Target, a PqqD family protein from an unclassified Rothia: MLYSRHRASAFTLRSDVESTENFETDCLYIANLETSVISIIDGVGIAIWNLLEEPIEDIDLIAAVAQIFGETSEVVAEGTLTFLEHLQESGFVEIQ

Starting binder, a nanobody (VHH): EVQLVESGGGLVQAGGSLRLSCVASGIDVRKAYLAWYRQPPGNERDWVATIMFGSTNYADSVKGRFTVSRDNAKNTLYLQMNSLEPEDTATYYCWDYSRRIWGQGTLVTVSS

Structure prediction before any mutation:
């Protein structure tokens, strides 16, 4: 399935707000400006959000996450898809 | 406009070393999720290494011989290649995961 960021999503990194370079322990603030739902994500979730900058197929997203974190696609697939479903249910991503 | 420009390829003897550069523009290499790939003559592109802030991962075929690093001041990604083998002969590409763009590539030829 092809996933993309919801068009009403806004986001910022804590490191950008605080003008720091603490990228390893960073978090991402995301908001849907139509619903006012706000979430804070960190770790692998930041990478997933970055990979959604352009629309991407779930299988390609899983493969990218696996390479980035030094795991197999098999190891990361369930967690990645579960996180995408949570983002979709919260109004931050769409299935095209 | 986002661009990735590779350089530093050339002819090197087996057992030798070479450092490749990937100069980025339009993105910040400190925050970017970047990779090196290589394409041996007549073959598909193969993943070589990935760098995320705080972490690097390598293909088994290059572990212990290749090292990825960044120079934030120059907005540049490096690939240090040591103990080169003829099987390392390929065009080497820089890849941005988020924007899914390639550089133009730089050719490395390893002779025996």
């Amino acid at each position: 399935m092809l996933y993309s960021r919801h068009r009403a999503s806004a986001f910022t990194l804590r490191s950008d707000v605080e003008s720091t370079e603490n990228f390893e322990t960073d978090c991402l603030y995301i908001a849907n400006l139509e619903t006012s739902v706000i979430s804070i994500i960190d770790g692998v979730g930041i990478a997933i959000w970055n990979l959604l900058e352009e629309p991407i197929e779930d299988i390609d997203l899983i493969a990218a996450v696996a390479q980035i974190f030094g795991e197999t696609s098999e190891v990361v697939a369930e967690g990645t898809l579960t996180f995408l479903e949570h983002l979709q249910e919260s109004g931050f991503v769409e299935i095209q | 406009e986002v661009q990735l420009v590779e350089s530093g390829g050339g002819l090197v003897q087996a057992g030798g070393s070479l450092r490749l550069s990937c100069v980025a523009s339009g993105i910040d290499v400190r925050k970017a999720y970047l990779a090196w790939y290589r394409q041996p003559p007549g073959n598909e592109r193969d993943w070589v290494a990935t760098i995320m802030f705080g972490s690097t991962n390598y293909a088994d075929s290059v572990k212990g011989r290749f090292t990825v690093s960044r120079d934030n001041a120059k907005n540049t990604l490096y690939l240090q290649m040591n103990s080169l083998e003829p099987e390392d002969t390929a065009t080497y590409y820089c890849w941005d995961y988020s924007r899914r763009i390639w550089g133009q590539g730089t050719l490395v030829t390893v002779s025996s």

The site centres on a helical surface of the target, where hydrophobic A47, L51, I68 and F69 lie among polar N50, E53 and Q67. The nanobody meets it with all three of its binding loops, the CDRs, and with framework residues Y37 and W47. CDR1 also reaches target D16, E21 and F23, while CDR3 extends to a target loop at P55 and I56. Residues are numbered sequentially along each chain, not by an antibody scheme. All structures and binding effects described here come from computation rather than measurement.

Each variant is compared with its parent, the best design up to that point.

## Variant 1: G54->Y

Binder G54, in CDR2, has no side chain and no consistent contact with the target. Tyrosine is predicted to leave binding about the same, so the parent stays. The new ring rests against target F23, which suggests that there is room here but that this contact adds little.

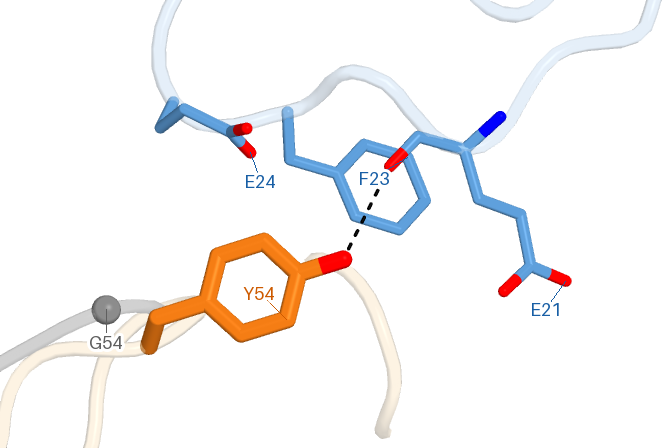
G54->Y near target E21, F23 and E24, with the old side chain gray, the new one orange and target residues blue. The close-ups each come from a single predicted structure, whose polar contacts are dashed; a bond that most other predictions lack is treated as absent in the text.

## Variant 2: R100->Q

In CDR3, binder R100 hydrogen-bonds to the backbone of target P55 and lies against target I56. The change is predicted to be very damaging and is dropped. The variant cannot be placed reliably on the target, so its contacts are unknown. Glutamine is shorter and uncharged, and may be unable to hold this loop as arginine does.

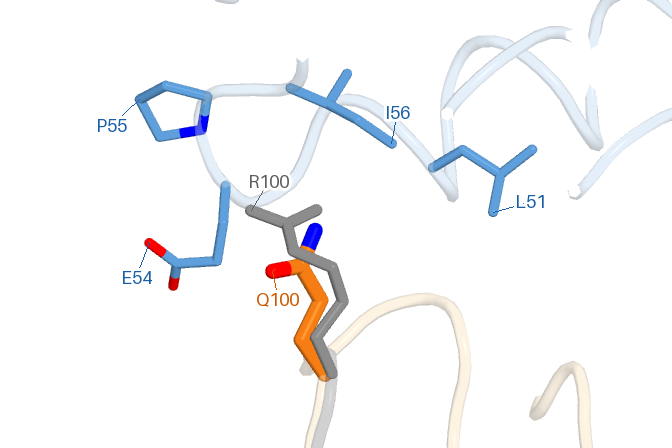
R100->Q laid onto the parent's pose, with target L51, E54, P55 and I56.

## Variant 3: S98->Y

Binder S98, also in CDR3, forms a hydrogen bond with the backbone of target N50. Tyrosine is predicted to impair binding severely, and serine stays. No dependable bound arrangement emerges. Both side chains carry a hydroxyl, but tyrosine holds it beyond a bulky ring, probably too far out to make the same bond.

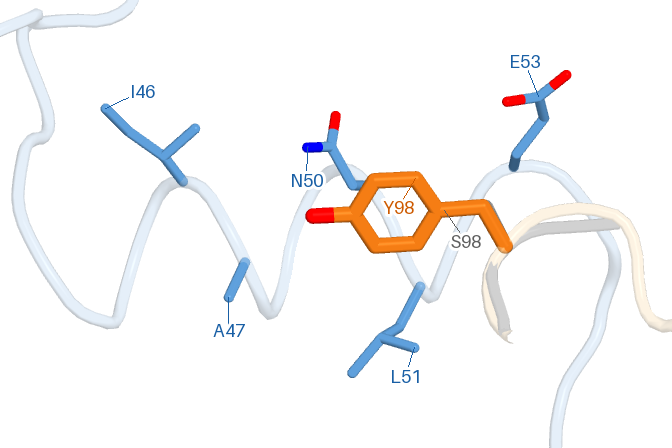
S98->Y laid onto the parent's pose, with target A47, N50 and L51.

## Variant 4: Y33->P

The ring of binder Y33, in CDR1, lies against target A47 and I68. Proline is predicted to improve binding, and this variant becomes the parent.

P33 touches target N50 and I68, and its neighbours adjust. The backbone of binder K31 gains a hydrogen bond to target N50, binder M52 trades target F69 for I46 and A47, and binder R30 loses its salt bridge to target E21. A compact, rigid residue may let the loops settle better against the helical surface.

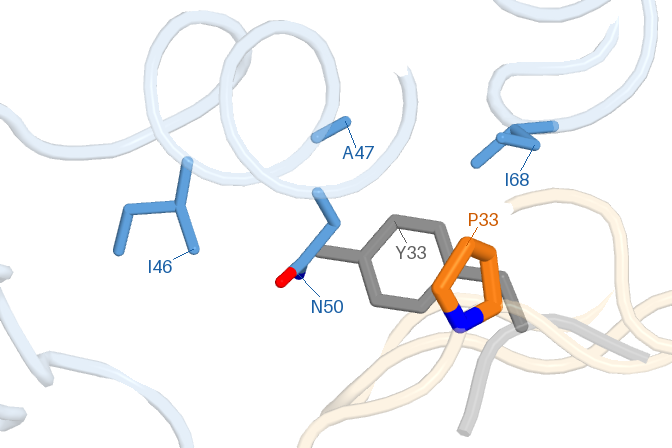
Y33->P with target I46, A47, N50 and I68.

## Variant 5: T50->K

Binder T50, in CDR2, sits against target I68. Lysine is predicted to be harmful and is not kept. It hydrogen-bonds to the backbone of I68, but the nanobody shifts. Although contacts form elsewhere, binder P33 leaves target I68, and binder K31 loses target L13 and its salt bridge to target D16. Accommodating a long, charged side chain seems to cost more than the new bond returns.

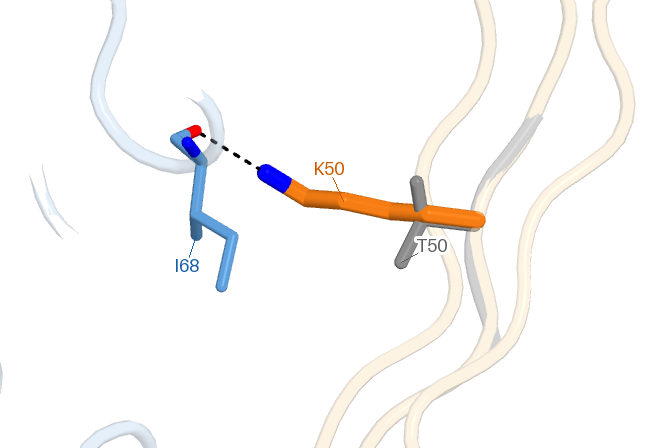
T50->K beside target I68, with the old binder laid onto the new pose.

## Variant 6: M52->F

Binder M52, in CDR2, contacts target I46, A47, N50 and I68. The change is predicted to be advantageous, and F52 joins P33 in the parent. The ring keeps I46, A47 and I68 while exchanging polar N50 for aromatic F69 on the target. A broad, rigid side chain probably fills this hydrophobic patch better than flexible methionine.

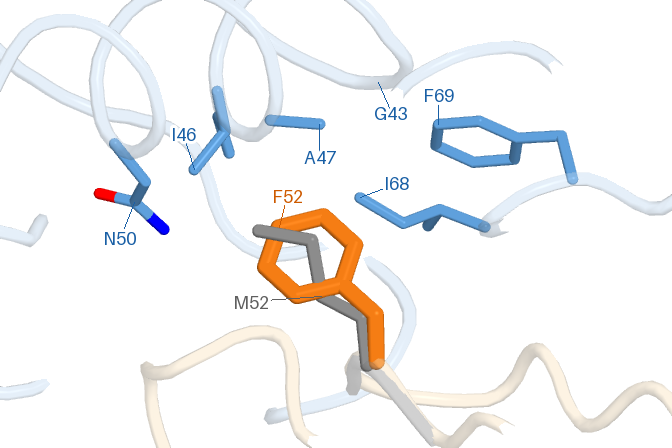
M52->F among target I46, A47, N50, I68 and F69.

## Variant 7: S55->D + Y97->K

Binder S55, in CDR2, only grazes target I68 and F69. Binder Y97, in CDR3, covers target A64, Q67 and I68 and hydrogen-bonds to Q67. Together the changes are predicted to impair binding greatly, and neither is kept. The complex is too uncertain to read contacts from. Each change brings a charge near hydrophobic surface, and one also removes a well-packed ring, but their effects cannot be separated.

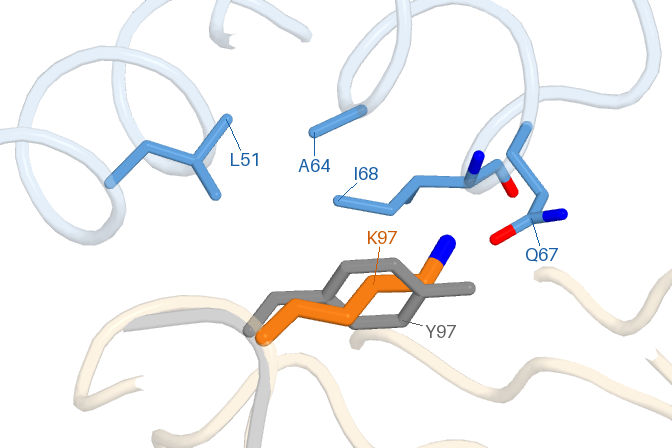
Y97->K laid onto the parent's pose, with target L51, A64, Q67 and I68.

## Variant 8: N57->L

In CDR2, binder N57 hydrogen-bonds to the backbone of target I68 and touches target G70. Leucine is predicted to be damaging, so asparagine remains. L57 reaches target F69, but its side chain cannot hydrogen-bond, and the bond from binder Y97 to target Q67 disappears too. The new hydrophobic contact apparently does not repay these polar losses.

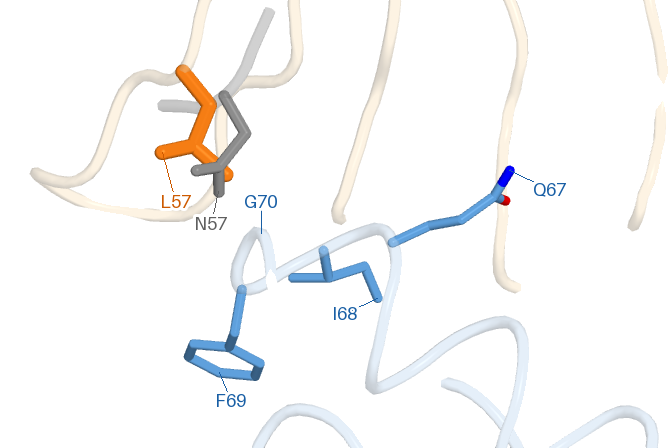
N57->L with target Q67, I68, F69 and G70.

## Variant 9: S55->P + R100->A

Binder S55 brushes target I68 and F69, while binder R100 holds the target loop at P55 and I56. This pair is predicted to be very harmful and is discarded. There is no reliable placement to inspect. Losing arginine could be enough, given variant 2, although proline may also distort CDR2.

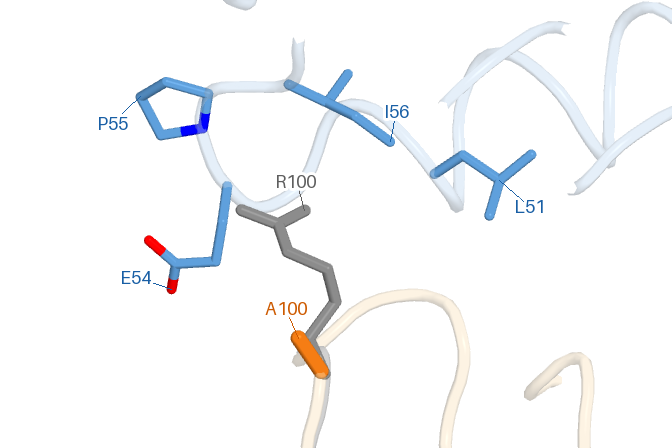
R100->A with target L51, E54, P55 and I56.

## Variant 10: F53->T

Binder F53, in CDR2, leans on target L13 and F23. Threonine is predicted to be tolerated without a gain, leaving the parent in place. T53 keeps target F23, which binder K31 now touches too. Some contacts lapse, including the salt bridge from binder R30 to target D16 and the bond from the binder K31 backbone to target N50. The contacts do not explain why this costs so little.

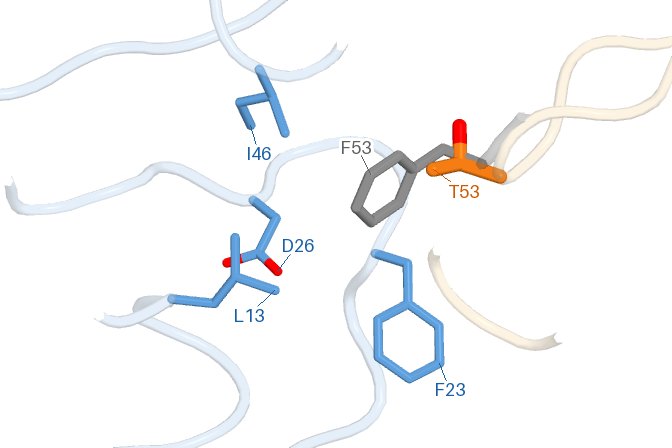
F53->T near target L13, F23, D26 and I46.

## Variant 11: F52->M + R100->K

Binder F52 occupies the patch formed by target I46, A47, I68 and F69, and binder R100 bonds to the backbone of target P55. The combination is predicted to impair binding sharply, so the parent stands. No trustworthy complex results. Methionine undoes an earlier gain, and lysine may add to the loss: it keeps the charge but lacks arginine's flat, hydrogen-bonding guanidinium group.

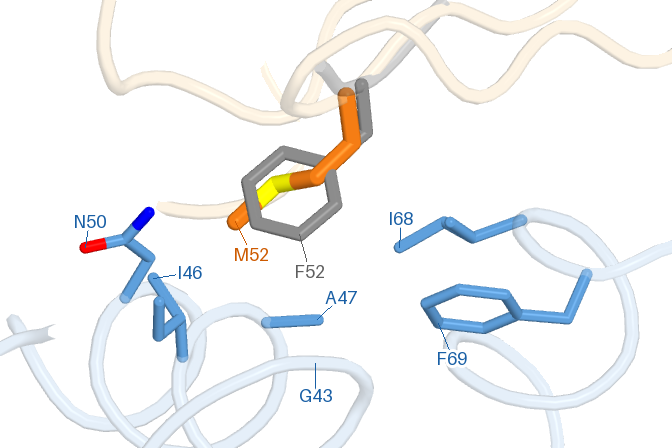
F52->M among target I46, A47, I68 and F69.

## Variant 12: S98->Y

This change returns in a parent carrying P33 and F52, where binder S98 bonds to the backbone of target N50 and touches target E53. It is predicted to be harmful, though less so than in variant 3, and is not kept. Y98 lies across target A47, N50 and L51 without serine's hydrogen bond. Binder K31 also loses its bond to N50, and binder R30 its salt bridge to target D16, suggesting that the ring unsettles CDR1.

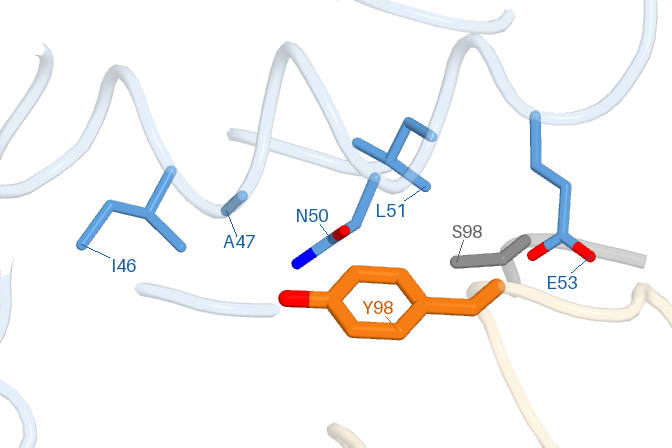
S98->Y with target A47, N50, L51 and E53.

## Variant 13: P33->Y + R100->K

Binder P33 rests on target N50 and I68, and binder R100 engages target P55 and I56. The changes are predicted to be highly damaging, and both are dropped. The nanobody's position is uncertain. As in variant 11, lysine accompanies the reversal of an earlier gain, so it looks a poor substitute for arginine, but its own share is unknown.

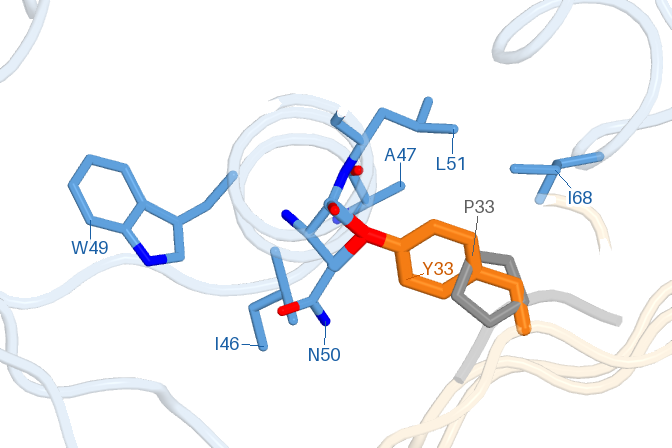
P33->Y near target A47, N50, L51 and I68.

## Variant 14: K31->Y + G54->H

Binder K31 touches target L13, forms a salt bridge with target D16 and bonds through its backbone to target N50. Binder G54 has no lasting contact. The pair is predicted to be helpful, and both changes enter the parent.

Y31 gives up the salt bridge but keeps the backbone bond, and it packs against target N50 and the strand residues F11 and L13. H54 hydrogen-bonds to the backbone of target E24, in a loop. Binder R30 gains contact with target L13 as binder F53 loses it, and binder S98 now packs against target N50. The aromatic packing, the new hydrogen bond or both could account for the gain.

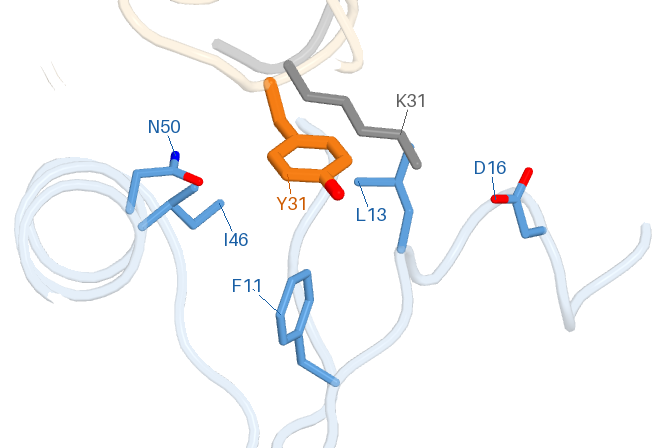
K31->Y with target F11, L13, D16 and N50.

## Variant 15: F53->L

In this parent, binder F53 rests against target I46. Leucine is predicted to be harmless but no better, so phenylalanine stays. L53 only skims target G43 and I46. Together with the threonine variant, this suggests that the ring at position 53 contributes little.

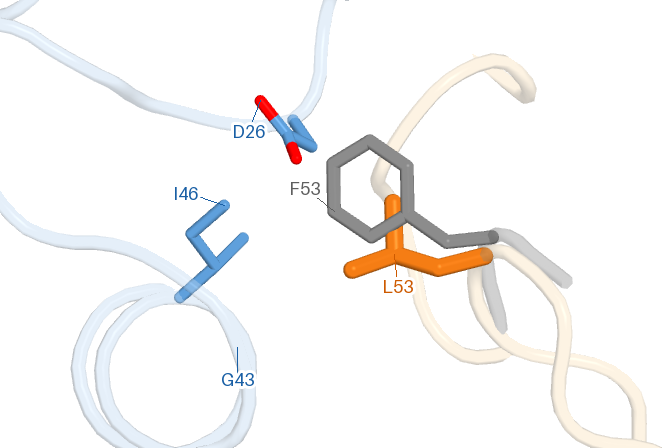
F53->L near target D26, G43 and I46.

## Variant 16: P33->V

Binder P33 still sits against target N50 and I68. Valine is predicted to impair binding and is set aside. It touches target A47 and I68, while binder Y31 and S98 lose their packing against target N50, and binder Y97 its packing against target Q67. Since both valine and tyrosine fare worse, proline's particular shape or backbone constraint may matter more than small size alone.

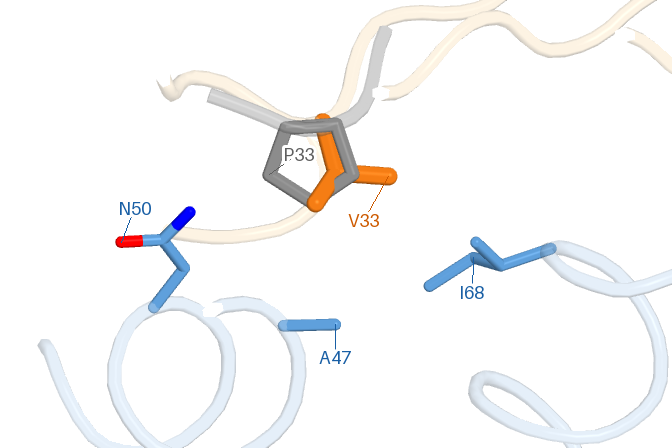
P33->V with target A47, N50 and I68.

## Variant 17: H54->N + R99->N

Binder H54 bonds to the backbone of target E24, and binder R99, in CDR3, forms a salt bridge with target E53. The pair is predicted to be roughly neutral, and the parent is unchanged. N54 touches and hydrogen-bonds to E24, N99 makes only glancing contact with target E53 and E54, and binder Y31 loses its packing against target N50. The salt bridge may be dispensable, or one change may offset the other.

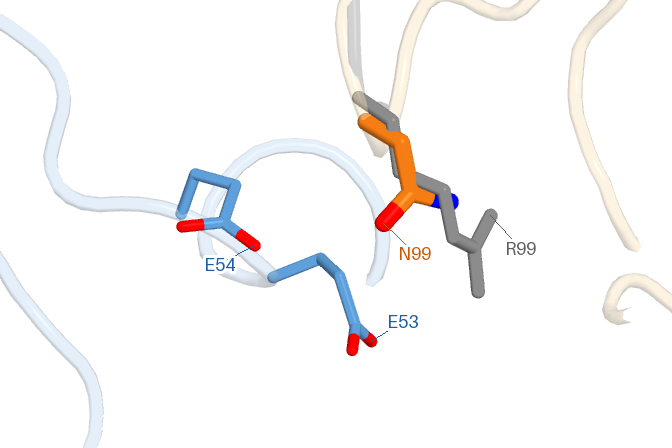
R99->N beside target E53 and E54.

## Variant 18: S98->Y

With Y31 and H54 now in the parent, binder S98 both touches target N50 and bonds to its backbone. Tyrosine is predicted to be strongly damaging, and serine is retained. The ring again covers target A47, N50 and L51 at the expense of the hydrogen bond. Binder Y31 trades target F11 for F23, and binder R30 loses target L13 and D16. Bulk here probably disturbs the fit of CDR1.

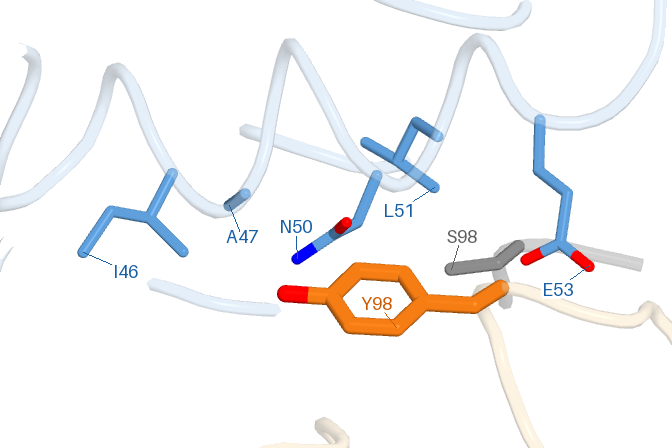
S98->Y among target I46, A47, N50, L51 and E53.

## Variant 19: F52->L + S98->L

Binder F52 spans target I46, A47, I68 and F69, while binder S98 bonds to the backbone of target N50. The two leucines are predicted to impair binding severely and are not carried forward. No bound arrangement is reliable. One leucine may underfill the hydrophobic patch while the other crowds N50 and removes a hydrogen bond, but neither is tested alone.

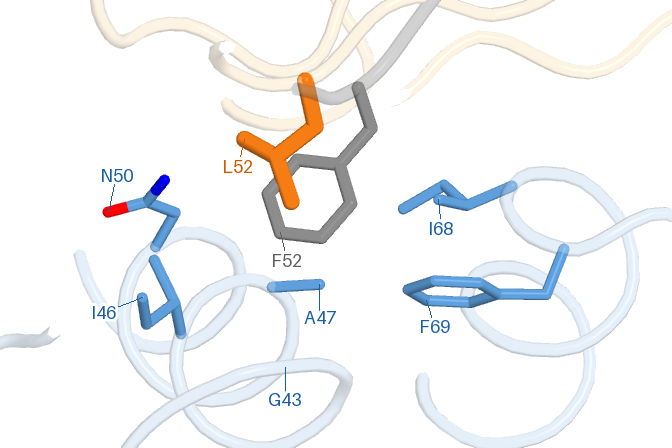
F52->L with target I46, A47, I68 and F69.

## What this target wants from a binder

The best design is variant 14, which carries K31->Y + Y33->P + M52->F + G54->H. It is predicted to bind far better than the start, and its interface is modelled with confidence.

Final sequence: EVQLVESGGGLVQAGGSLRLSCVASGIDVRYAPLAWYRQPPGNERDWVATIFFHSTNYADSVKGRFTVSRDNAKNTLYLQMNSLEPEDTATYYCWDYSRRIWGQGTLVTVSS

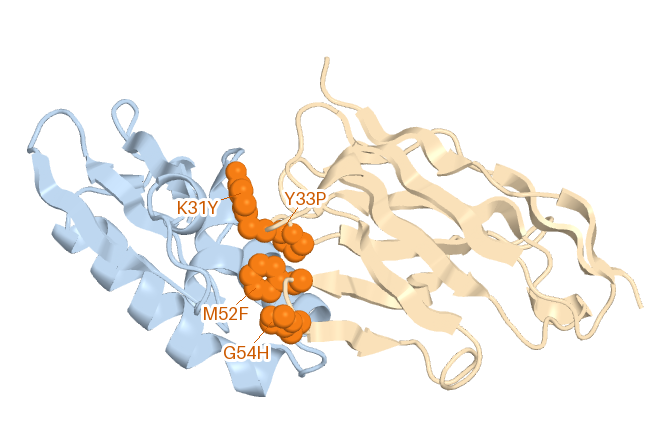
The final complex, with the target pale blue, the binder pale orange and the side chains that differ from the start as orange spheres.

The predictions favor a closely fitted hydrophobic centre, with phenylalanine at binder position 52 against target I46, A47, I68 and F69, and proline at 33 against target N50 and I68. Binder Y97, Y37 and W47 gather around target Q67, though none is tested alone. Tyrosine at 31, on the target strand, and histidine at 54, by target E24, are favored as a pair.

Around that centre, they favor side chains that hydrogen-bond to the target's backbone: binder N57 to target I68, small S98 to target N50, and long R100 to target P55. Every variant that replaces one of these is predicted to impair binding. Binder positions 53 and 54, and possibly 99, appear more forgiving.

The changes to avoid, by these predictions, are bulk at binder position 98, lysine in place of the compact threonine at 50, and the loss of arginine at 100 or proline at 33. Adding charges at 55 and 97 together is also disfavored. On this surface, extra packing does not appear to make up for a lost hydrogen bond to the backbone.